# Fitting a nanobody to a DEK C-terminal domain-containing protein

How does a binder grip a surface where acidic side chains lie beside hydrophobic ones? Carboxylates need polar partners to replace the water they lose, while aromatic and aliphatic groups favor close, nonpolar cover. Our target, a DEK C-terminal domain-containing protein from Trichonephila, poses this problem at a mostly helical site.

Target sequence, possibly one domain of the protein: MYKNALKEDLIRVVEDLDGTVESTDTIAKLKTKIEKSSTFESDPDFVKTLIQNCIDERVSRNEREATLEKQKVELA

Starting nanobody (VHH): QVQLVESGGGLAQAGGSLRLSCAASGRTSSIRIMAWFRQPPGKEREFVAAGLWSRSTTYYADSVKGRFTISRDNAKNTVYLQMNSLKPEDTAVYYCAALSKLSSPTEGNFDYWGQGTQVTVSS

Here is the predicted structure of the unmutated complex.
Amino acid sequence: MYKNALKEDLIRVVEDLDGTVESTDTIAKLKTKIEKSSTFESDPDFVKTLIQNCIDERVSRNEREATLEKQKVELA
Amino acid sequence: QVQLVESGGGLAQAGGSLRLSCAASGRTSSIRIMAWFRQPPGKEREFVAAGLWSRSTTYYADSVKGRFTISRDNAKNTVYLQMNSLKPEDTAVYYCAALSKLSSPTEGNFDYWGQGTQVTVSS
């Protein structure tokens, strides 16, 4: 379920599940918050989808930023 | 009780763009997910896009990824579908739907539906 997830992805998933994130939360604590959510109890496949969507959006954002930076270097 | 009203449909040329709107009214504070579905002529209604009501998280059917964008205006309780690079196969009645629970955005889970708006894309 958490393959390739970074801490920032887990933070986003907790927030999407209407959970509260503390600045001191560890990765383990964030996973516990996700797994104790009512959405995980009733629809765990949807939670898997949320996690994967957060990972994919991060990767897509990073690819856009890398492309823009390459374009700036090529124009300089 | 939530009411959904779609608008912005019409005729477009292939390669063109349209922007659909879905205005929500009533007890909108209960909404957790908004979605767009479409029903092509002679076919069953199919998922197009969905977004979390209070978050930026969005989902798209593979057939529309990169061409369609779902967005929301919190102040107007309105959800939009920006449709770019339109194709004749995008011709359908487009429906707005709302779900008051955080659950998979499958057709059978949605609590509220609009009446639909026709989109026709000519070649």

Numbering runs sequentially along each chain, not by an antibody scheme. All structures and effects here come from computed predictions, not measurements.

At the start, the binder's CDR1 pairs R32 with target D18 and rests I33 against target F46. CDR2 meets target R12, E15, D16, T49 and N53, while CDR3 reaches target L17, D43 and F46. Each mutant is made from, and compared with, the best design so far, called the template. Mutations are always in the binder.

## S104->G

Predicted binding deteriorates after S104->G. In CDR3, S104 hydrogen-bonds to target D43 through both backbone and side chain. Glycine removes the hydroxyl and loosens the backbone, and the mutant cannot be placed reliably on the target. This particular template may depend on the serine, so it keeps it.

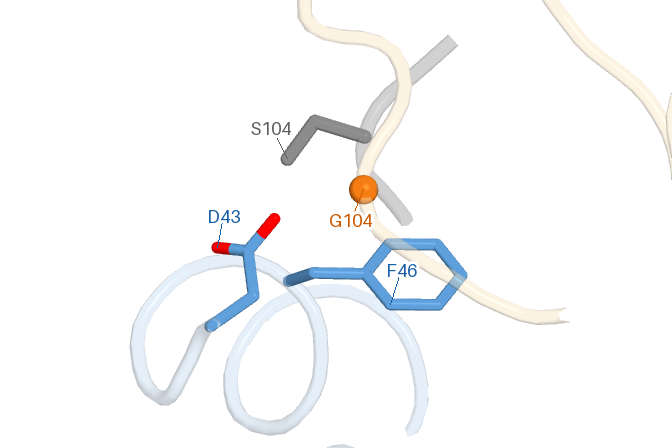
S104->G beside target D43 and F46, with the old side chain gray, the new one orange and target residues blue. The close-ups each come from a single predicted structure, whose polar contacts are dashed; only those that persist from model to model count as bonds in the text.

## T57->N/Y59->M/S103->L

Following T57->N/Y59->M/S103->L, the binder is predicted to bind much more strongly. In CDR2, N57 keeps threonine's hydrogen bond to target D16, adds bonds to target N53 and the L50 backbone, and lies against L50. An amide both donates and accepts, which plausibly suits this polar cluster. M59 covers target F46 and T49, where tyrosine covered T49 and N53.

In CDR3, L103 gives up serine's bond to target D43 and only grazes S42, D43 and F46, while binder L102 gains contact with target T39. The credit belongs to the set, which becomes the template.

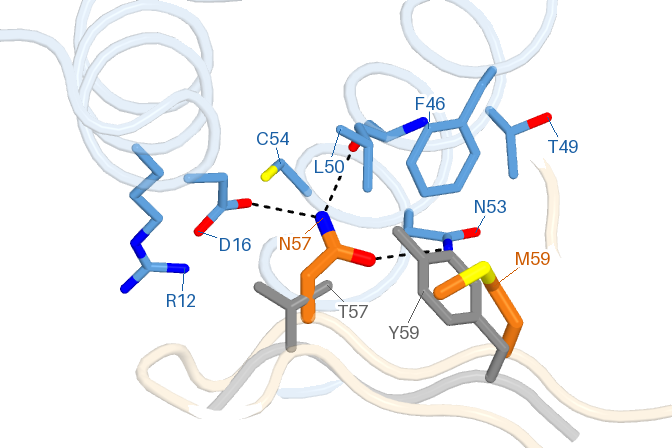
T57->N and Y59->M among target R12, D16, F46, T49, L50, N53 and C54.

## S104->G/N109->T

S104->G/N109->T pushes predicted binding sharply downward. The binder adopts a different pose, in which G104 has lost serine's bonds to target D43. Position 109 in CDR3, previously free of lasting contacts, now brushes target S38 and T39. That seems poor compensation, although the two effects cannot be separated. The template stands.

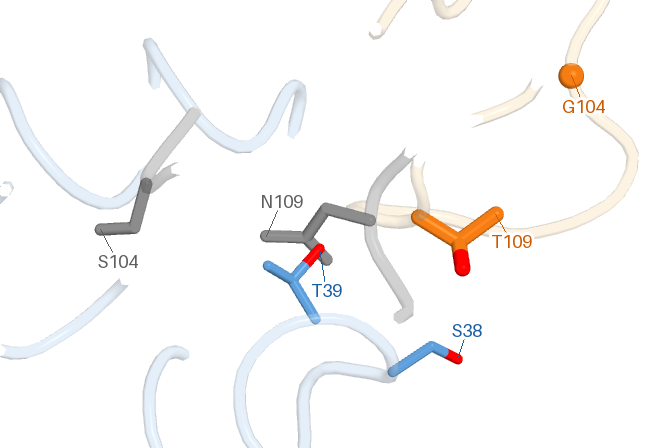
S104->G/N109->T near target S38 and T39, with the old binder laid onto the new pose.

## L52->H

Modelled binding deteriorates greatly after L52->H. In CDR2, L52 nestles against target D16 and L50; with histidine, no dependable pose emerges. A flat, polar ring probably fits this space less well than a branched aliphatic chain. Leucine stays.

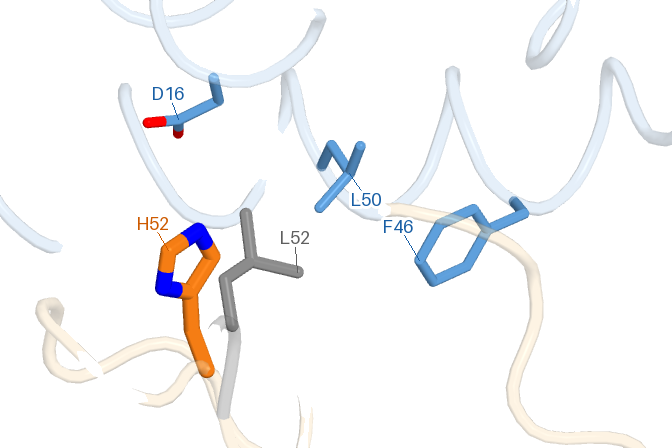
L52->H beside target D16, F46 and L50.

## I33->T/R55->I/L103->V

Following I33->T/R55->I/L103->V, the binder is expected to bind far more weakly. The smaller, polar T33 loses isoleucine's contact with target F46. In CDR2, R55 lies along target E15 and D16 and hydrogen-bonds to the E15 backbone; isoleucine does neither. V103 stays as peripheral as leucine.

Binder S56 gains a bond to target D16, but S104 loses one to target D43. Losses on both sides of the site probably add up, and the mutant is dropped.

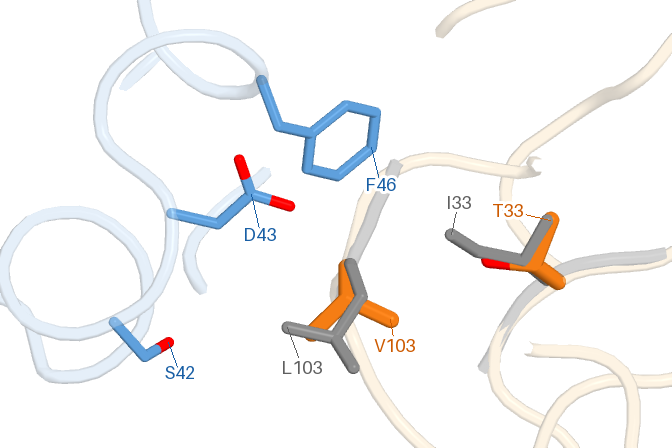
L103->V and I33->T near target S42, D43 and F46.

## S100->D/S104->G/T106->D

S100->D/S104->G/T106->D sends predicted binding steeply downward, leaving no trustworthy pose. Of these CDR3 residues, only S104 has stable contacts in the template, with target D43. Adding carboxylates near an acidic surface may cause repulsion, but the glycine confounds that reading. The template is unchanged.

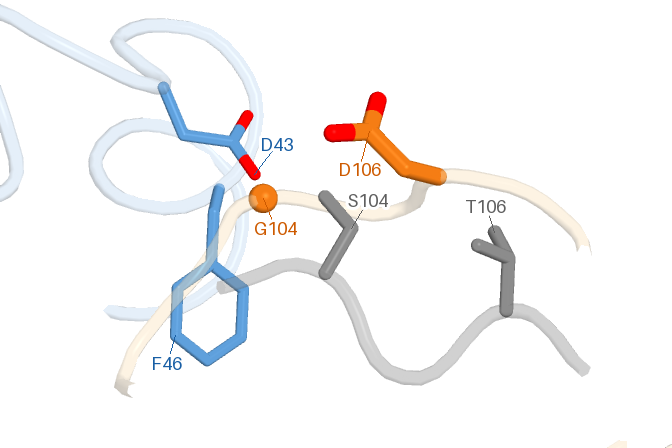
S104->G and T106->D near target D43 and F46, with the mutant laid onto the template's pose.

## S54->R/K101->R

Computed binding improves after S54->R/K101->R. Neither position 54 in CDR2 nor position 101 in CDR3 holds a lasting contact before or after, so contacts do not explain the gain. Extra positive charge might help at a distance from this acidic site. Both arginines enter the template.

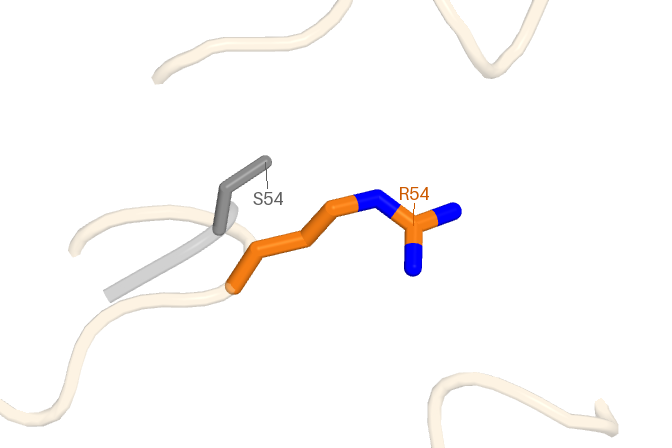
S54->R, with no target residue close enough to draw.

## I33->V/L52->M/R55->K

Following I33->V/L52->M/R55->K, the binder is predicted to bind much more weakly. V33, a carbon shorter than isoleucine, no longer reaches target F46. M52 keeps contact with target D16 and also touches L50. K55 retains the bond to the target's E15 backbone and the contact with D16, and forms a salt bridge with D18, but stops lying along E15.

Even conservative changes can be costly together, perhaps here through lost cover of F46 and E15. None is kept.

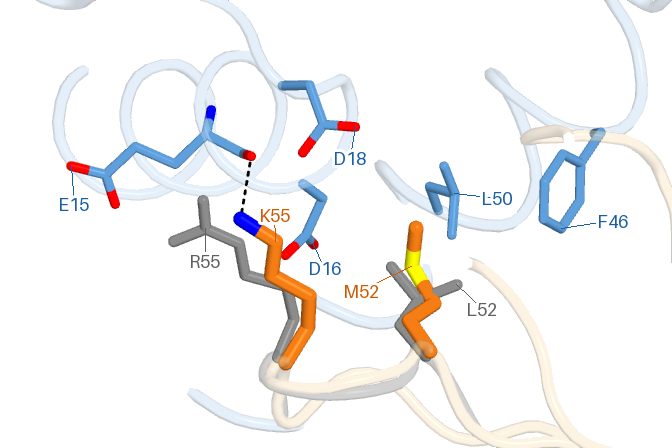
R55->K and L52->M among target E15, D16, D18, F46 and L50.

## S104->G

On the present template, S104->G leaves predicted binding about where it was. Glycine keeps the backbone hydrogen bond to target D43, while losing the side-chain bond and serine's contact with target F46. The same mutation hurt the starting design, so the remodelled interface may now hold the loop without the hydroxyl. With nothing gained, serine stays.

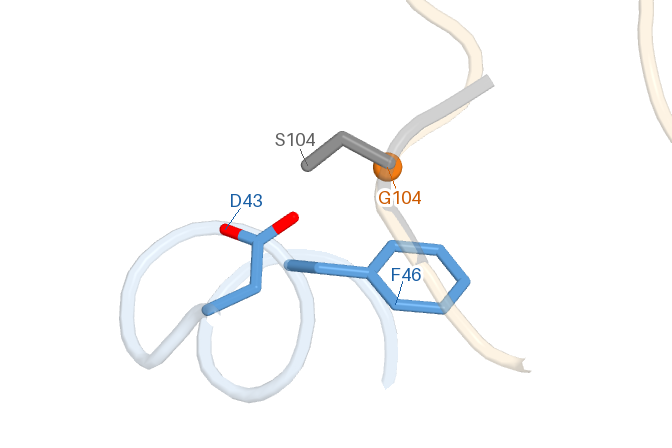
S104->G beside target D43 and F46.

## S29->F

Modelled binding remains comparable after S29->F. Neither serine nor phenylalanine engages the target from this CDR1 position, so the ring presumably has nothing to bury itself against. The template keeps serine.

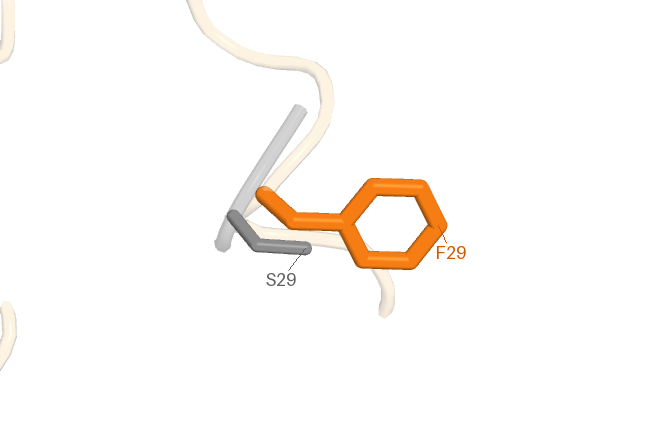
S29->F, with no target residue near enough to show.

## F110->V

Following F110->V, the binder is expected to bind more strongly. Neither residue at this CDR3 position contacts the target consistently, and binder M59 even loses touch with target T49. The contacts offer no explanation, though a smaller side chain might let the loop settle differently. V110 joins the template.

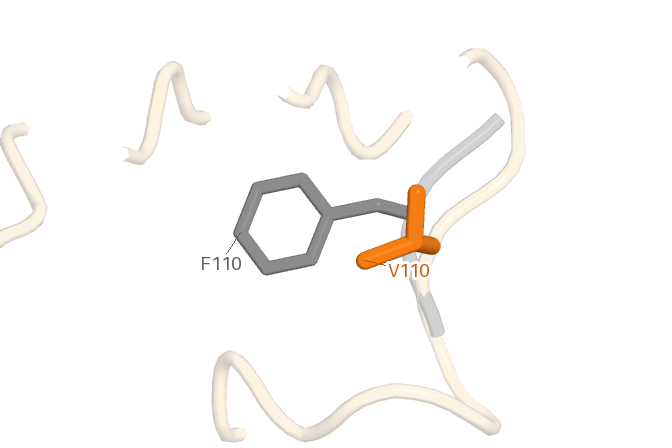
F110->V, with no target residue within drawing range.

## L52->R/R55->M

L52->R/R55->M drives predicted binding far downward. R52 stays against target D16, bonds to its backbone and forms a salt bridge with target D18, but loses leucine's contact with target L50. M55 loses arginine's hold on target E15 and D16.

Binder S56, M59 and L102 gain contacts with target D16, T49 and D18, respectively, yet the mutant is set aside. Where the arginine sits appears to matter more than simply having one in CDR2.

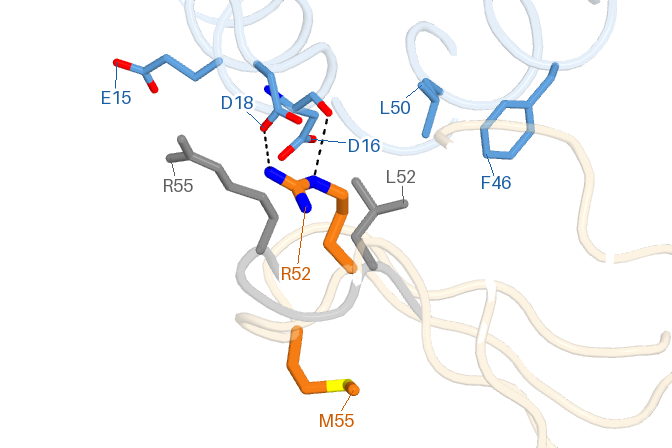
L52->R/R55->M among target E15, D16, D18, F46 and L50.

## S104->E

Predicted binding deteriorates markedly after S104->E. Glutamate preserves the backbone bond to target D43 and the contact with target F46, but replaces a hydrogen-bonding hydroxyl with a carboxylate close to D43. Since glycine was tolerated on a recent template, repulsion is a likelier cause than loss of the hydroxyl. Serine is retained.

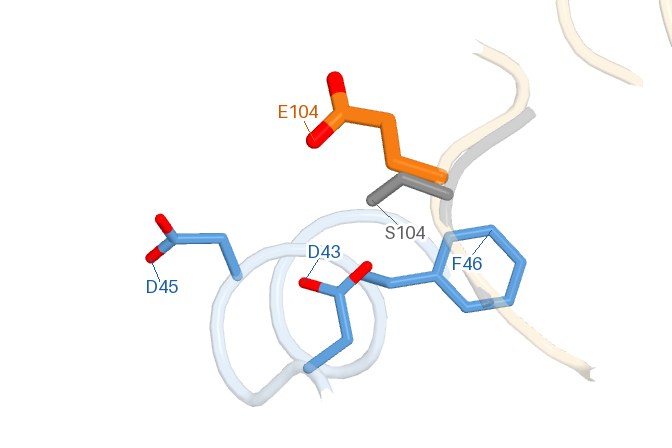
S104->E near target D43, D45 and F46.

## R32->I/R55->H/L103->D

Following R32->I/R55->H/L103->D, modelled binding is far weaker, and the pose is uncertain. Isoleucine cannot reproduce the R32 salt bridge to target D18, histidine lacks the reach of R55 along target E15 and D16, and aspartate brings negative charge to a position bordering target D43. Any of these could contribute, and the template stands.

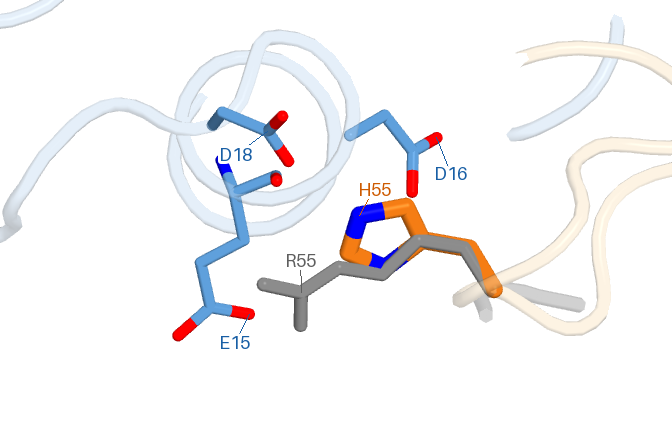
R55->H near target E15, D16 and D18, with the mutant laid onto the template's pose.

## R101->Y

R101->Y moves predicted binding little either way. In the current template R101 hydrogen-bonds to target S42, whereas tyrosine finds no lasting partner. Both that bond and this positive charge therefore seem dispensable. Arginine remains.

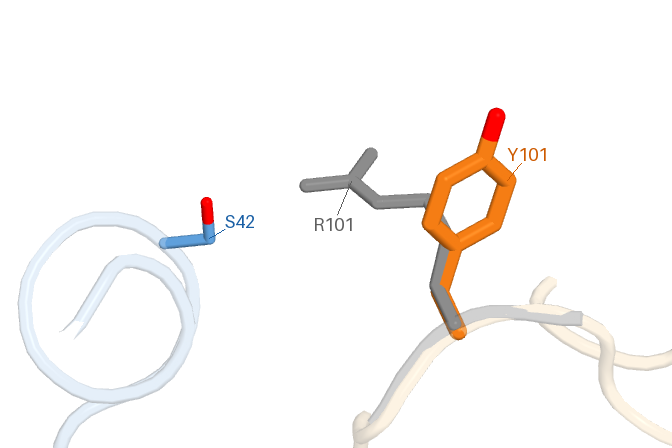
R101->Y beside target S42.

## S56->Y/L102->P/N109->E

Computed binding deteriorates severely after S56->Y/L102->P/N109->E. P102 keeps a backbone hydrogen bond to target T39 but loses leucine's side-chain contacts with target L17 and T39. Binder P105 also lifts off target F46. Y56 and E109 lose faint contacts with target R12 and D43, respectively. Reduced nonpolar cover by CDR3 is a plausible cause, though not an isolated one. The mutant is discarded.

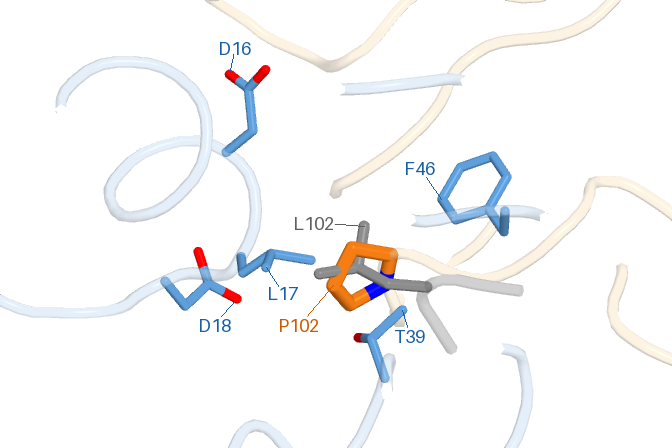
L102->P among target D16, L17, D18, T39 and F46.

## S56->F/L102->V/L103->K

Following S56->F/L102->V/L103->K, the binder is predicted to bind far more weakly. V102 keeps target L17 and the backbone bond to T39, but no longer lies against T39. K103 skims only target F46, and F56 loses the slight contact with target R12.

Binder R54 now meets target E15 and forms a salt bridge with D18, which binder R32 also leans on. However, R55 loses its E15 backbone bond and D16 contact, and N57 its bond to the target's L50 backbone. The new charge pairing apparently cannot repay this disruption, so the template stands.

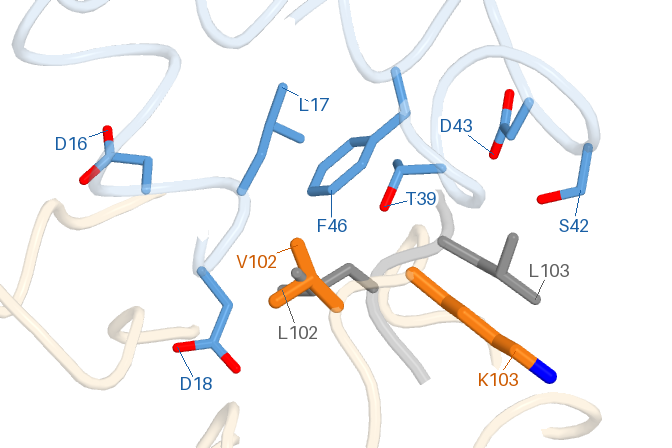
L102->V and L103->K among target D16, L17, D18, T39, S42, D43 and F46.

## N57->P

N57->P pushes expected binding strongly downward. Proline has no side-chain donor or acceptor, and merely grazes target D16, L50 and N53, to which asparagine hydrogen-bonds. Binder L102 and S104 also lose side-chain contact with target T39 and F46, respectively. N57 probably helps seat the whole binder, although proline's rigid backbone may add to the damage. Asparagine stays.

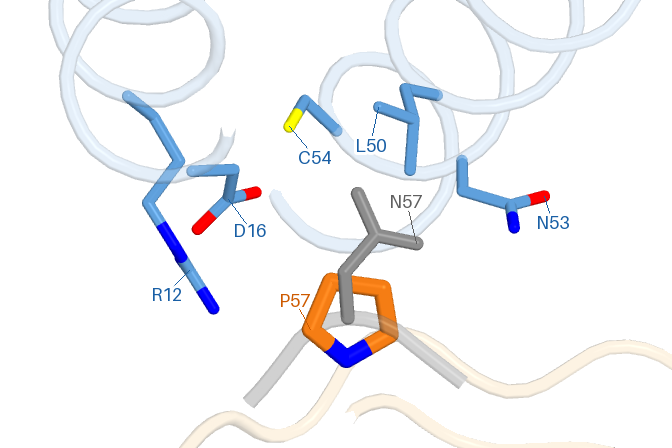
N57->P among target R12, D16, L50, N53 and C54.

## What this target wants

The best design carries S54->R/T57->N/Y59->M/K101->R/S103->L/F110->V. It has a confidently modelled interface and is predicted to bind much more strongly than the start.

Final sequence: QVQLVESGGGLAQAGGSLRLSCAASGRTSSIRIMAWFRQPPGKEREFVAAGLWRRSNTMYADSVKGRFTISRDNAKNTVYLQMNSLKPEDTAVYYCAALSRLLSPTEGNVDYWGQGTQVTVSS

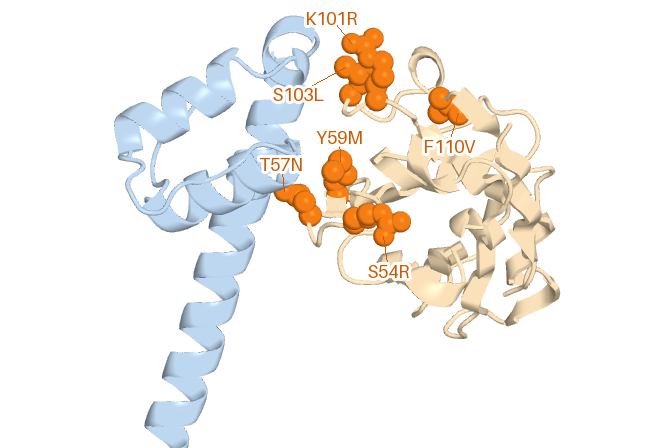
The final complex, with the target pale blue, the binder pale orange and side chains that differ from the start as orange spheres.

The predictions favor asparagine at binder position 57, linking target D16, N53 and the L50 backbone, with leucine at 52 against D16 and L50. They favor nonpolar cover of target F46 by binder I33, M59 and P105, and of target L17 and T39 by binder L102. Along the acidic stretch, binder R32 pairs with target D18 and binder R55 follows target E15 and D16. Support for most of these roles comes from contacts and combined mutations; only 52 and 57 were changed alone.

Facing target D43, binder position 104 is best kept small and uncharged, with serine safer than glycine. Binder positions 29 and 101 tolerate the aromatic residues tried, and valine is preferred to phenylalanine at 110 for reasons the contacts do not reveal.

The predictions argue against a carboxylate at 104, histidine at 52 and proline at 57. They also discourage combinations that shorten I33 or L102 or replace R55, even when a new salt bridge appears in return.